Notes on Antibody Design Against a Bacterial DUF7000 Protein

The target is a DUF7000 domain-containing protein from Bacteria, and the binder is an antibody Fv, a heavy variable domain (H:) paired with a light one (L:). Structures and outcomes alike were computed, not measured, so whether any of these designs really binds is unknown.

Target sequence: MDSMNDLIREYTNQLNTGRIQEAYRGIMSFMSDLRTYLTERYPNYVTGSLYFGYMDMTYFAFSPTALRDRKLKIAIVYLHKESRFEVWLGAINRKVQAKYIEFFRLKNIGQYKLSQVSPGVDSILESILSDRPDFDNPEELKKEIERKTIEFAESVTLMLNR

Starting design, heavy then light chain: VH: EVKLEESGGGLVQPGGSMKLSCVASGFFSRDYAINWVRQSPEKGLEWVAEIAVWEEGSVTYYAESVKGRFTISSDKSKRSVYLQMNNLRAEDTGIYFCSLDLDYFQYWGQGTLVTVSS VL: QAVVTQESALTTSPGETVTLTCRSSTGAVTKGNYANWVQEKPDHLFTGLIGGISNRFPGVPARFSGSLIGDKAALTITGAQTDDEAIYFCALYYDNPTVFGGGTKLTVL

Residues are numbered sequentially along each chain, and residues without a prefix belong to the target. In the starting model, the heavy chain covered a loop around Val46 to Ser49 and the neighboring Arg68, Lys71, Lys73 and Ile92. H:Asp31 formed a salt bridge with Lys73, H:Glu50 with Lys71, and H:Trp54 lay across this patch. H:Asp101 and H:Asp103, in CDR-H3, paired with Lys95 and Arg94. The light chain sat along the helix that runs from Arg94 to Phe103, with L:Tyr34 against Arg94, Lys95 and Ala98, and L:Asp95 in a salt bridge with Lys99. Each mutant below was built on the best design so far and compared with it.

1. The first mutant was H:Ser58Ile + H:Asp101Pro, in CDR-H2 and CDR-H3. It was predicted to weaken binding, and the starting design stayed the best so far. H:Ser58 had made no steady contact with the target, whereas H:Asp101 had hydrogen-bonded to Asn93 and formed a salt bridge with Lys95. The new side chains were not placed reliably, so their contacts cannot be read. Proline carries no charge to pair with Lys95, which may explain part of the loss.

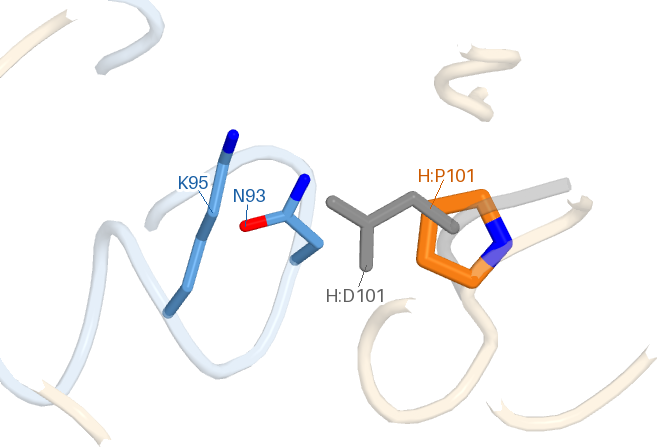
H:Asp101Pro beside target Asn93 and Lys95, with the old side chain in gray, the new one in orange and the target's residues in blue. These views use one predicted model apiece and draw its polar contacts as dashes; the description keeps to bonds found in a majority of the models.

2. The next mutant joined H:Ser58Asp in CDR-H2 + L:Gly32Leu + L:Tyr34Leu, both in CDR-L1. Predicted binding was stronger, and all three replacements were carried forward. H:Asp58, like the serine before it, had no steady partner on the target. L:Gly32 had only grazed the helix, while L:Leu32 rested against Ala98. L:Leu34 kept the contacts of the old tyrosine with Lys95 and Ala98 but gave up Arg94. The added nonpolar side chain at L:32 plausibly helped, though the three replacements were never separated.

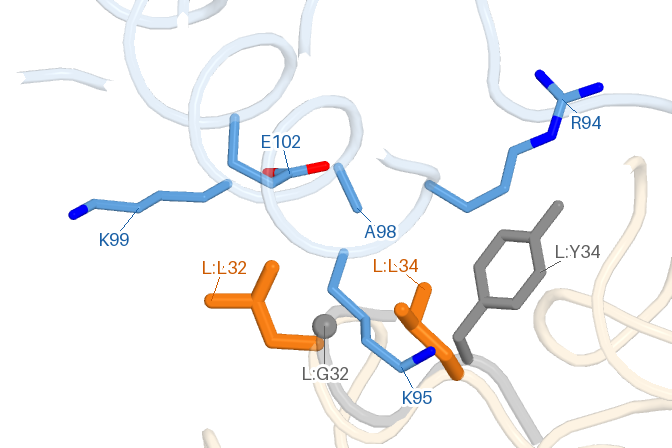
L:Tyr34Leu and L:Gly32Leu near target Arg94, Lys95, Ala98, Lys99 and Glu102, with the old binder laid onto the new pose.

3. This mutant paired H:Phe28Thr in CDR-H1 + H:Glu50Tyr in CDR-H2. It ranked far worse in the predictions, and neither replacement was kept. In the best design so far, H:Phe28 lay against Tyr54 and its backbone hydrogen-bonded to Tyr51, while H:Glu50 now formed its salt bridge with Lys95. Neither new side chain had a dependable position in the model. Tyrosine lacks the negative charge that glutamate offered to lysine, a likely contributor, but the loss at H:Phe28 cannot be ruled out.

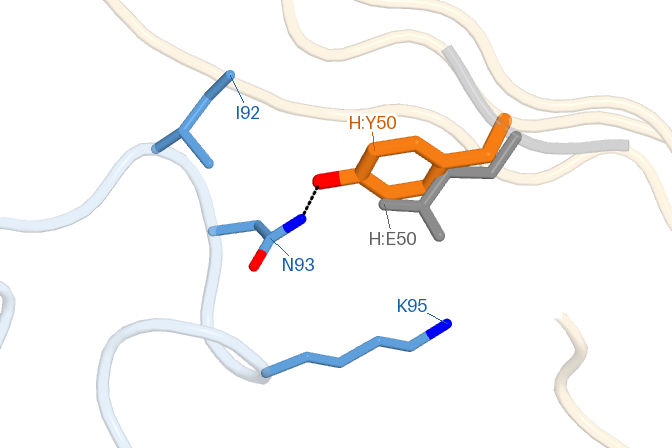
H:Glu50Tyr beside target Ile92, Asn93 and Lys95.

4. Here the replacements were H:Asp31Leu in CDR-H1 + H:Tyr104Asn in CDR-H3. The pair was predicted to destabilize the complex by a large margin and was dropped. H:Asp31 had held Lys73 in a salt bridge; H:Leu31 instead leaned on Asp122. H:Tyr104 had covered Arg94, whereas H:Asn104 only brushed Lys95. A nonpolar leucine cannot pair with a lysine's charge, so the lost salt bridge probably mattered, but the change at H:104 may have cost something too.

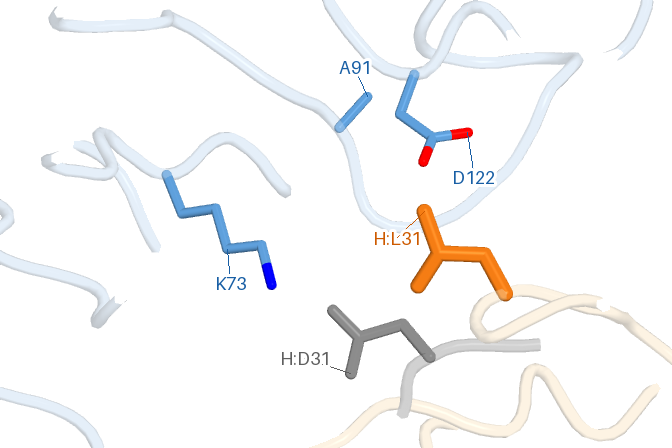
H:Asp31Leu near target Lys73, Ala91 and Asp122.

5. This mutant carried H:Glu50Gln in CDR-H2 + H:Asp103Ser in CDR-H3 + L:Asn55Met in CDR-L2. Predicted binding was much weaker, and the best design so far did not change. H:Glu50 had paired with Lys95 and H:Asp103 with Arg94, while the side chain of L:Asn55 had hydrogen-bonded to the backbone of Val117 and touched Ser118 and Pro119. None of the replacements was modelled with enough certainty to describe new contacts. Two negative charges were removed opposite positive residues, which fits the size of the drop without dividing the blame.

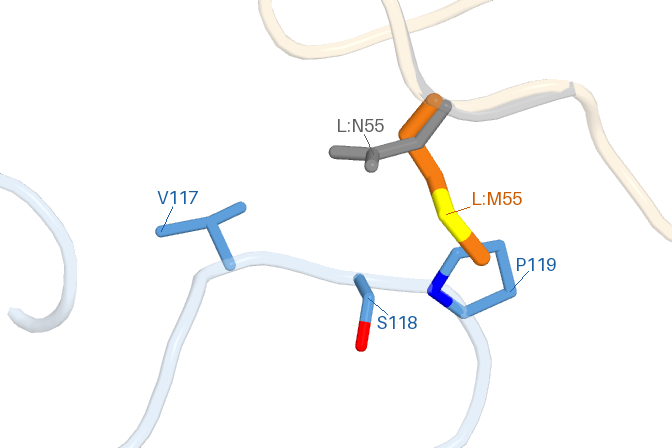
L:Asn55Met near target Val117, Ser118 and Pro119, with the variant laid onto the earlier design's pose.

6. H:Trp54Phe in CDR-H2 + L:Tyr93Glu in CDR-L3 came next. The mutant ranked better by prediction, and both replacements were carried forward. H:Phe54 still covered Lys71, Lys73 and Ile92, and touched Arg68 where the tryptophan had touched Leu72. L:Tyr93 had lain against Lys95; L:Glu93 formed a salt bridge with it. Opposite charges suit each other there, a plausible source of the gain, although the pair was not tested apart.

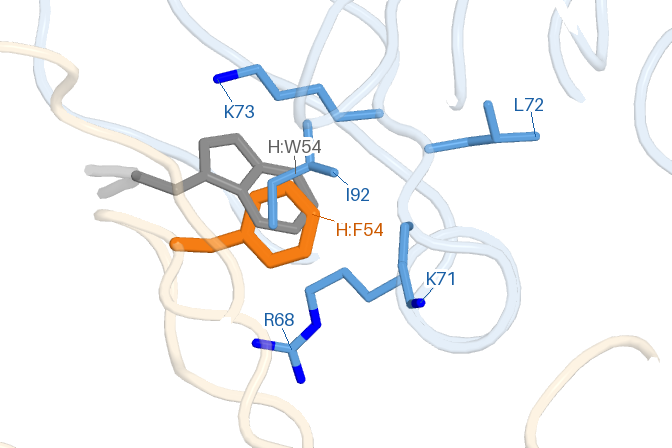
H:Trp54Phe beside target Arg68, Lys71, Leu72, Lys73 and Ile92.

7. This mutant combined H:Gly57Ser in CDR-H2 + L:Leu34Phe + L:Asn36Ser, both in CDR-L1. Predicted binding was reduced, and none of the three was kept. The backbone of H:Gly57 had hydrogen-bonded to Arg68, but H:Ser57 merely grazed it. L:Phe34 stayed on Lys99 and traded Lys95 for Ala98. L:Asn36 had been a marginal neighbor of Lys95, and L:Ser36 had no steady contact. H:Tyr61 also lost its contacts with Arg68 and Asp69. The losses around Arg68 may account for the result, but no single replacement can be blamed.

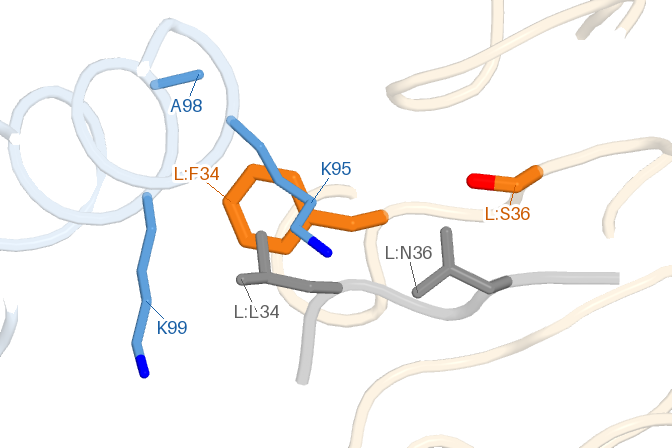
L:Leu34Phe and L:Asn36Ser near target Lys95, Ala98 and Lys99.

8. The replacements here were H:Asp103Ser in CDR-H3 + L:Leu32Trp in CDR-L1 + L:Gly52Arg in CDR-L2. The mutant was predicted to weaken binding and was set aside. H:Asp103 had shared a backbone-to-backbone hydrogen bond with Lys95, while H:Ser103 only skimmed Arg94. L:Trp32 kept Phe103 but exchanged Lys99 for Glu102, and L:Arg52 gained a contact with Ala98. Serine also removes a negative charge near Arg94 and Lys95, so new light-chain contacts may not have repaid that loss.

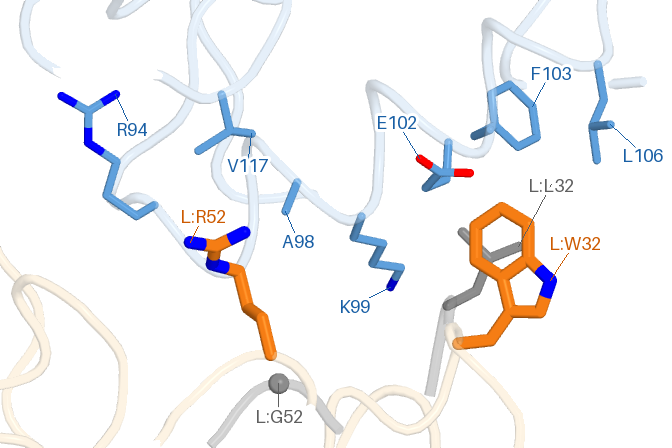
L:Leu32Trp and L:Gly52Arg near target Arg94, Ala98, Lys99, Glu102, Phe103, Leu106 and Val117.

9. This mutant joined H:Tyr32Lys in CDR-H1 + H:Val53Ile in CDR-H2 + L:Leu32Ile in CDR-L1. It ranked worse in the predictions, leaving the best design so far in place. Both heavy-chain positions sat at the fringe of Ile92 before and after. L:Leu32 had rested on Lys99 and Phe103, but L:Ile32 held no steady contact. Isoleucine is as nonpolar as leucine but branches differently, so shape may matter at L:32; the added positive charge at H:32 is another possible cause.

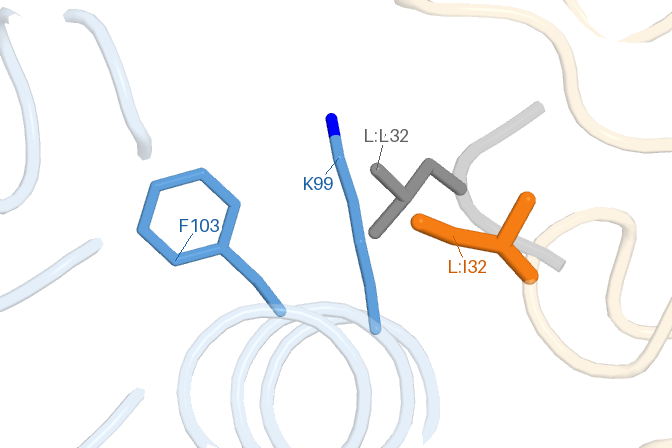
L:Leu32Ile beside target Lys99 and Phe103.

10. H:Asp31Ser in CDR-H1 + H:Asp103Ile in CDR-H3 + L:Asp95Gly in CDR-L3 were made together. The mutant was predicted to be far weaker, and all three replacements were discarded. H:Ser31 still reached Lys73, but through a hydrogen bond in place of the salt bridge, and it kept Ile92. H:Ile103 lost the backbone hydrogen bond to Lys95. Position L:95 was only marginally in contact with Lys99 either way. All three replacements removed a negative charge from a binder facing many lysines and arginines, a likely common thread.

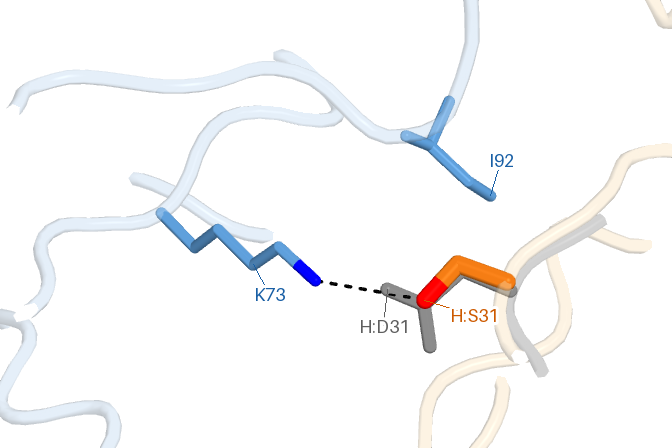
H:Asp31Ser beside target Lys73 and Ile92.

11. This mutant held L:Lys31Ile in CDR-L1 + L:Phe57Thr in CDR-L2. It was predicted to strengthen binding, and both replacements were carried forward. L:Ile31 lay against Glu102 just as the lysine had, and L:57 had no steady contact with the target before or after. The contacts therefore do not explain the gain, nor do they show which replacement supplied it.

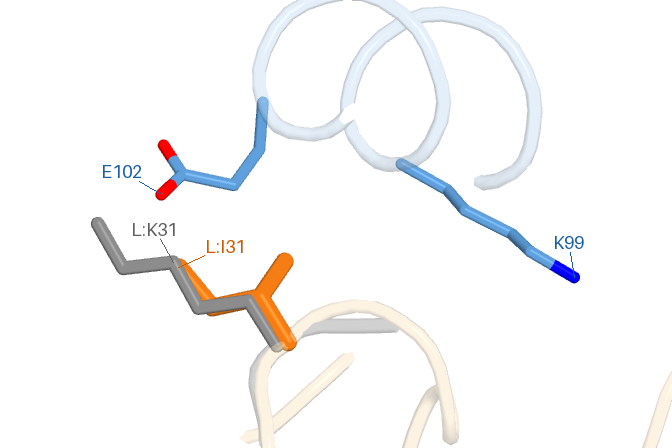
L:Lys31Ile near target Lys99 and Glu102.

12. H:Tyr104Trp in CDR-H3 + L:Ile53Thr in CDR-L2 followed. Predicted binding was weaker, and neither replacement was kept. H:Trp104 held on to Arg94 and Lys95 and reached Ala98 and Val117 as well, while L:53 lacked a steady target contact in both versions. The wider contact at H:104 did not bring a better rank, and nothing in the interface clearly explains the loss.

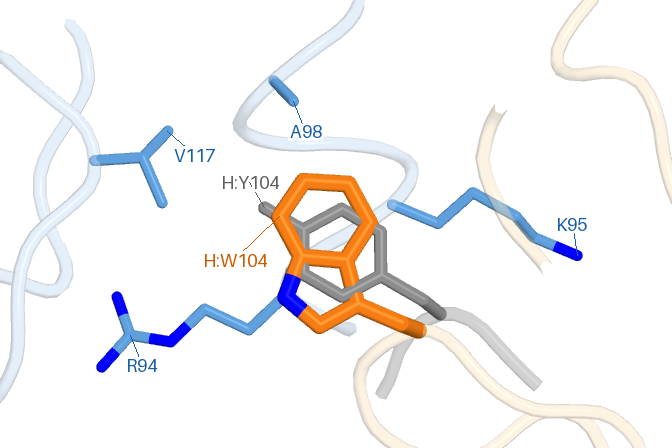
H:Tyr104Trp near target Arg94, Lys95, Ala98 and Val117.

13. H:Arg30Gly in CDR-H1 + H:Tyr104Trp in CDR-H3 made up this mutant. Predicted binding was essentially unchanged, and the best design so far was retained. H:Arg30 had scarcely met Tyr59, so glycine gave up little. H:Trp104 kept Arg94 and Lys95 and added Ala98. Since tryptophan was tolerated here, the previous loss may owe more to L:Ile53Thr, though that replacement was not isolated.

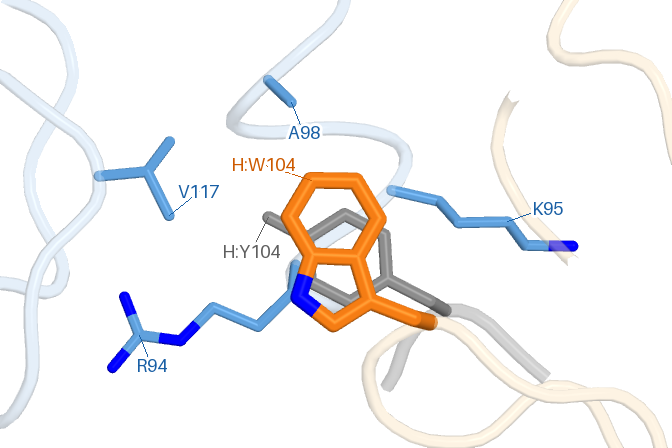
H:Tyr104Trp, made alongside H:Arg30Gly, near target Arg94, Lys95, Ala98 and Val117.

14. The next mutant was H:Arg30Gly + H:Val53Ile, in CDR-H1 and CDR-H2. It ranked about level with the best design so far, which was kept. H:Gly30 lost only the faint touch on Tyr59, and H:Ile53, like valine, stayed at the edge of Ile92. Both positions seem peripheral, which fits the flat result.

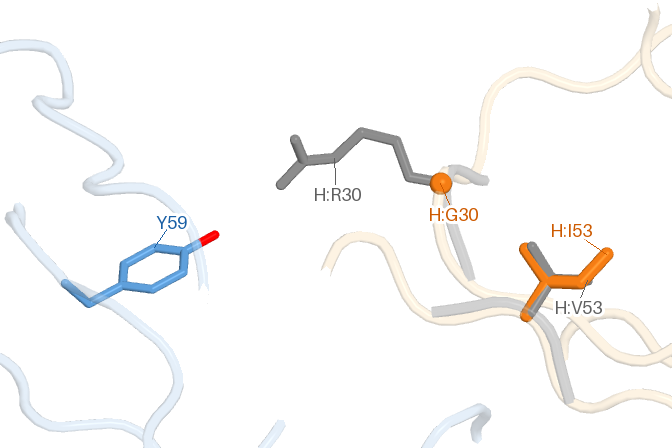
H:Val53Ile and H:Arg30Gly near target Tyr59.

15. This mutant set H:Tyr104Trp in CDR-H3 beside L:Ala35Pro in CDR-L1. The predictions showed no meaningful change, and neither replacement was adopted. H:Trp104 again spread from Arg94 and Lys95 to Ala98 and Val117, and L:35 had no steady target contact with either side chain. Both residues at H:104 are large and aromatic, which may be why they ranked alike.

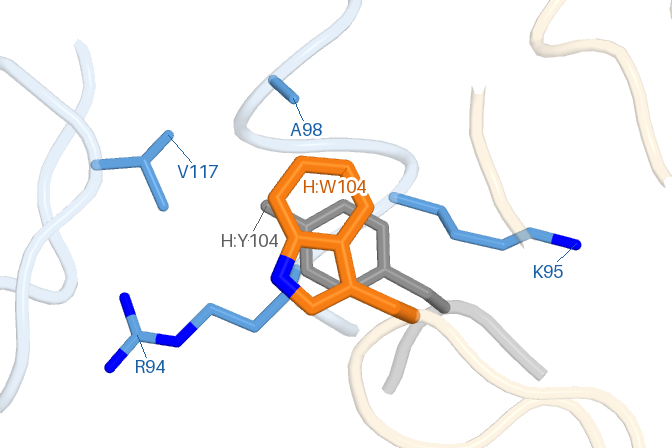
H:Tyr104Trp, made alongside L:Ala35Pro, near target Arg94, Lys95, Ala98 and Val117.

16. H:Arg30Gly + H:Val53Ile + H:Tyr104Trp were then combined. Predicted binding held steady, and the best design so far stood. The contacts repeated what each replacement had shown before: little at H:30 or H:53, and an added touch on Ala98 from H:Trp104. Small shifts at the rim and a swap between aromatics appear to be neutral together as well.

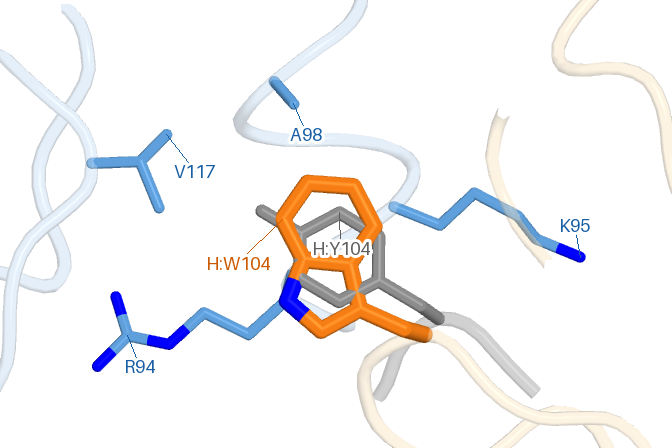
H:Tyr104Trp, made alongside H:Arg30Gly and H:Val53Ile, near target Arg94, Lys95, Ala98 and Val117.

17. The last mutant was H:Arg30Met in CDR-H1 + H:Tyr104Phe in CDR-H3. It was predicted to bind about as well as the best design so far, and it was not carried forward. H:Met30 had no steady contact. H:Phe104 covered Arg94, Lys95, Ala98 and Val117 without tyrosine's hydroxyl, which suggests that the aromatic ring matters more than the polar group.

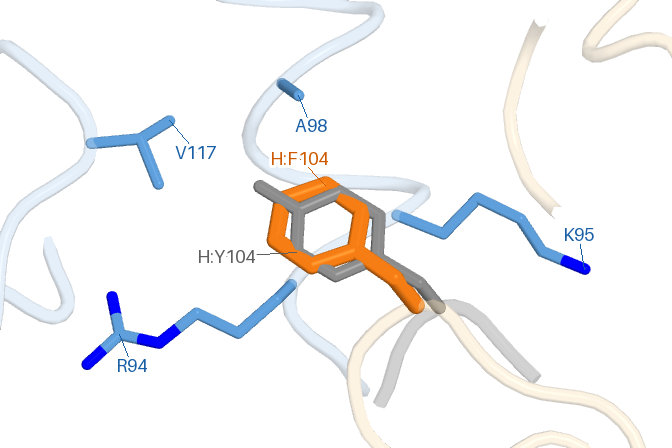
H:Tyr104Phe near target Arg94, Lys95, Ala98 and Val117.

The overall best was therefore the mutant from paragraph 11, carrying H:Trp54Phe + H:Ser58Asp + L:Lys31Ile + L:Gly32Leu + L:Tyr34Leu + L:Phe57Thr + L:Tyr93Glu. It was predicted to bind far more strongly than the starting design.

Final design, heavy then light chain: VH: EVKLEESGGGLVQPGGSMKLSCVASGFFSRDYAINWVRQSPEKGLEWVAEIAVFEEGDVTYYAESVKGRFTISSDKSKRSVYLQMNNLRAEDTGIYFCSLDLDYFQYWGQGTLVTVSS VL: QAVVTQESALTTSPGETVTLTCRSSTGAVTILNLANWVQEKPDHLFTGLIGGISNRTPGVPARFSGSLIGDKAALTITGAQTDDEAIYFCALEYDNPTVFGGGTKLTVL

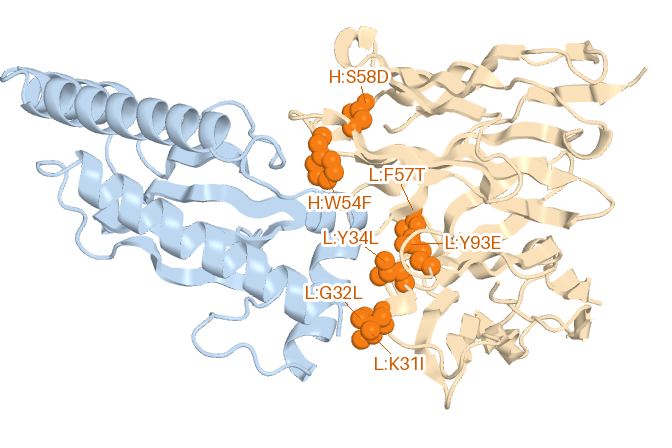
The whole final complex, with the target in pale blue, the binder in pale orange and the side chains that differ from the start as orange spheres.

What does this target want from a binder? Above all, the predictions favor negative charge facing its lysines and arginines. Acids at H:31, H:50, H:101 and H:103 met Lys73, Lys71 or Lys95, and Arg94, and every mutant that replaced one of them ranked worse, often by a large margin. Those replacements always came in company, so the cost of each is uncertain. L:Glu93 arrived with a gain and L:Asp95 left with a loss, also in company.

Between the charges, the predictions favor nonpolar and aromatic cover. An aromatic at H:54 suited the patch around Lys71, Lys73 and Ile92. At H:104, tyrosine, tryptophan and phenylalanine were nearly interchangeable, while asparagine appeared only in a much weaker mutant. Leucine at L:32 and L:34 suited the helix around Lys95, Lys99 and Phe103; isoleucine or tryptophan at L:32, and phenylalanine at L:34, appeared only in weaker mutants. Keeping glycine at H:57 and asparagine at L:55 also looks prudent, though neither was tested alone.

H:30 and H:53 tolerated change and offered little to gain. What the predictions advise against is removing acids that face lysine or arginine, and assuming that a larger side chain with more contact must bind better.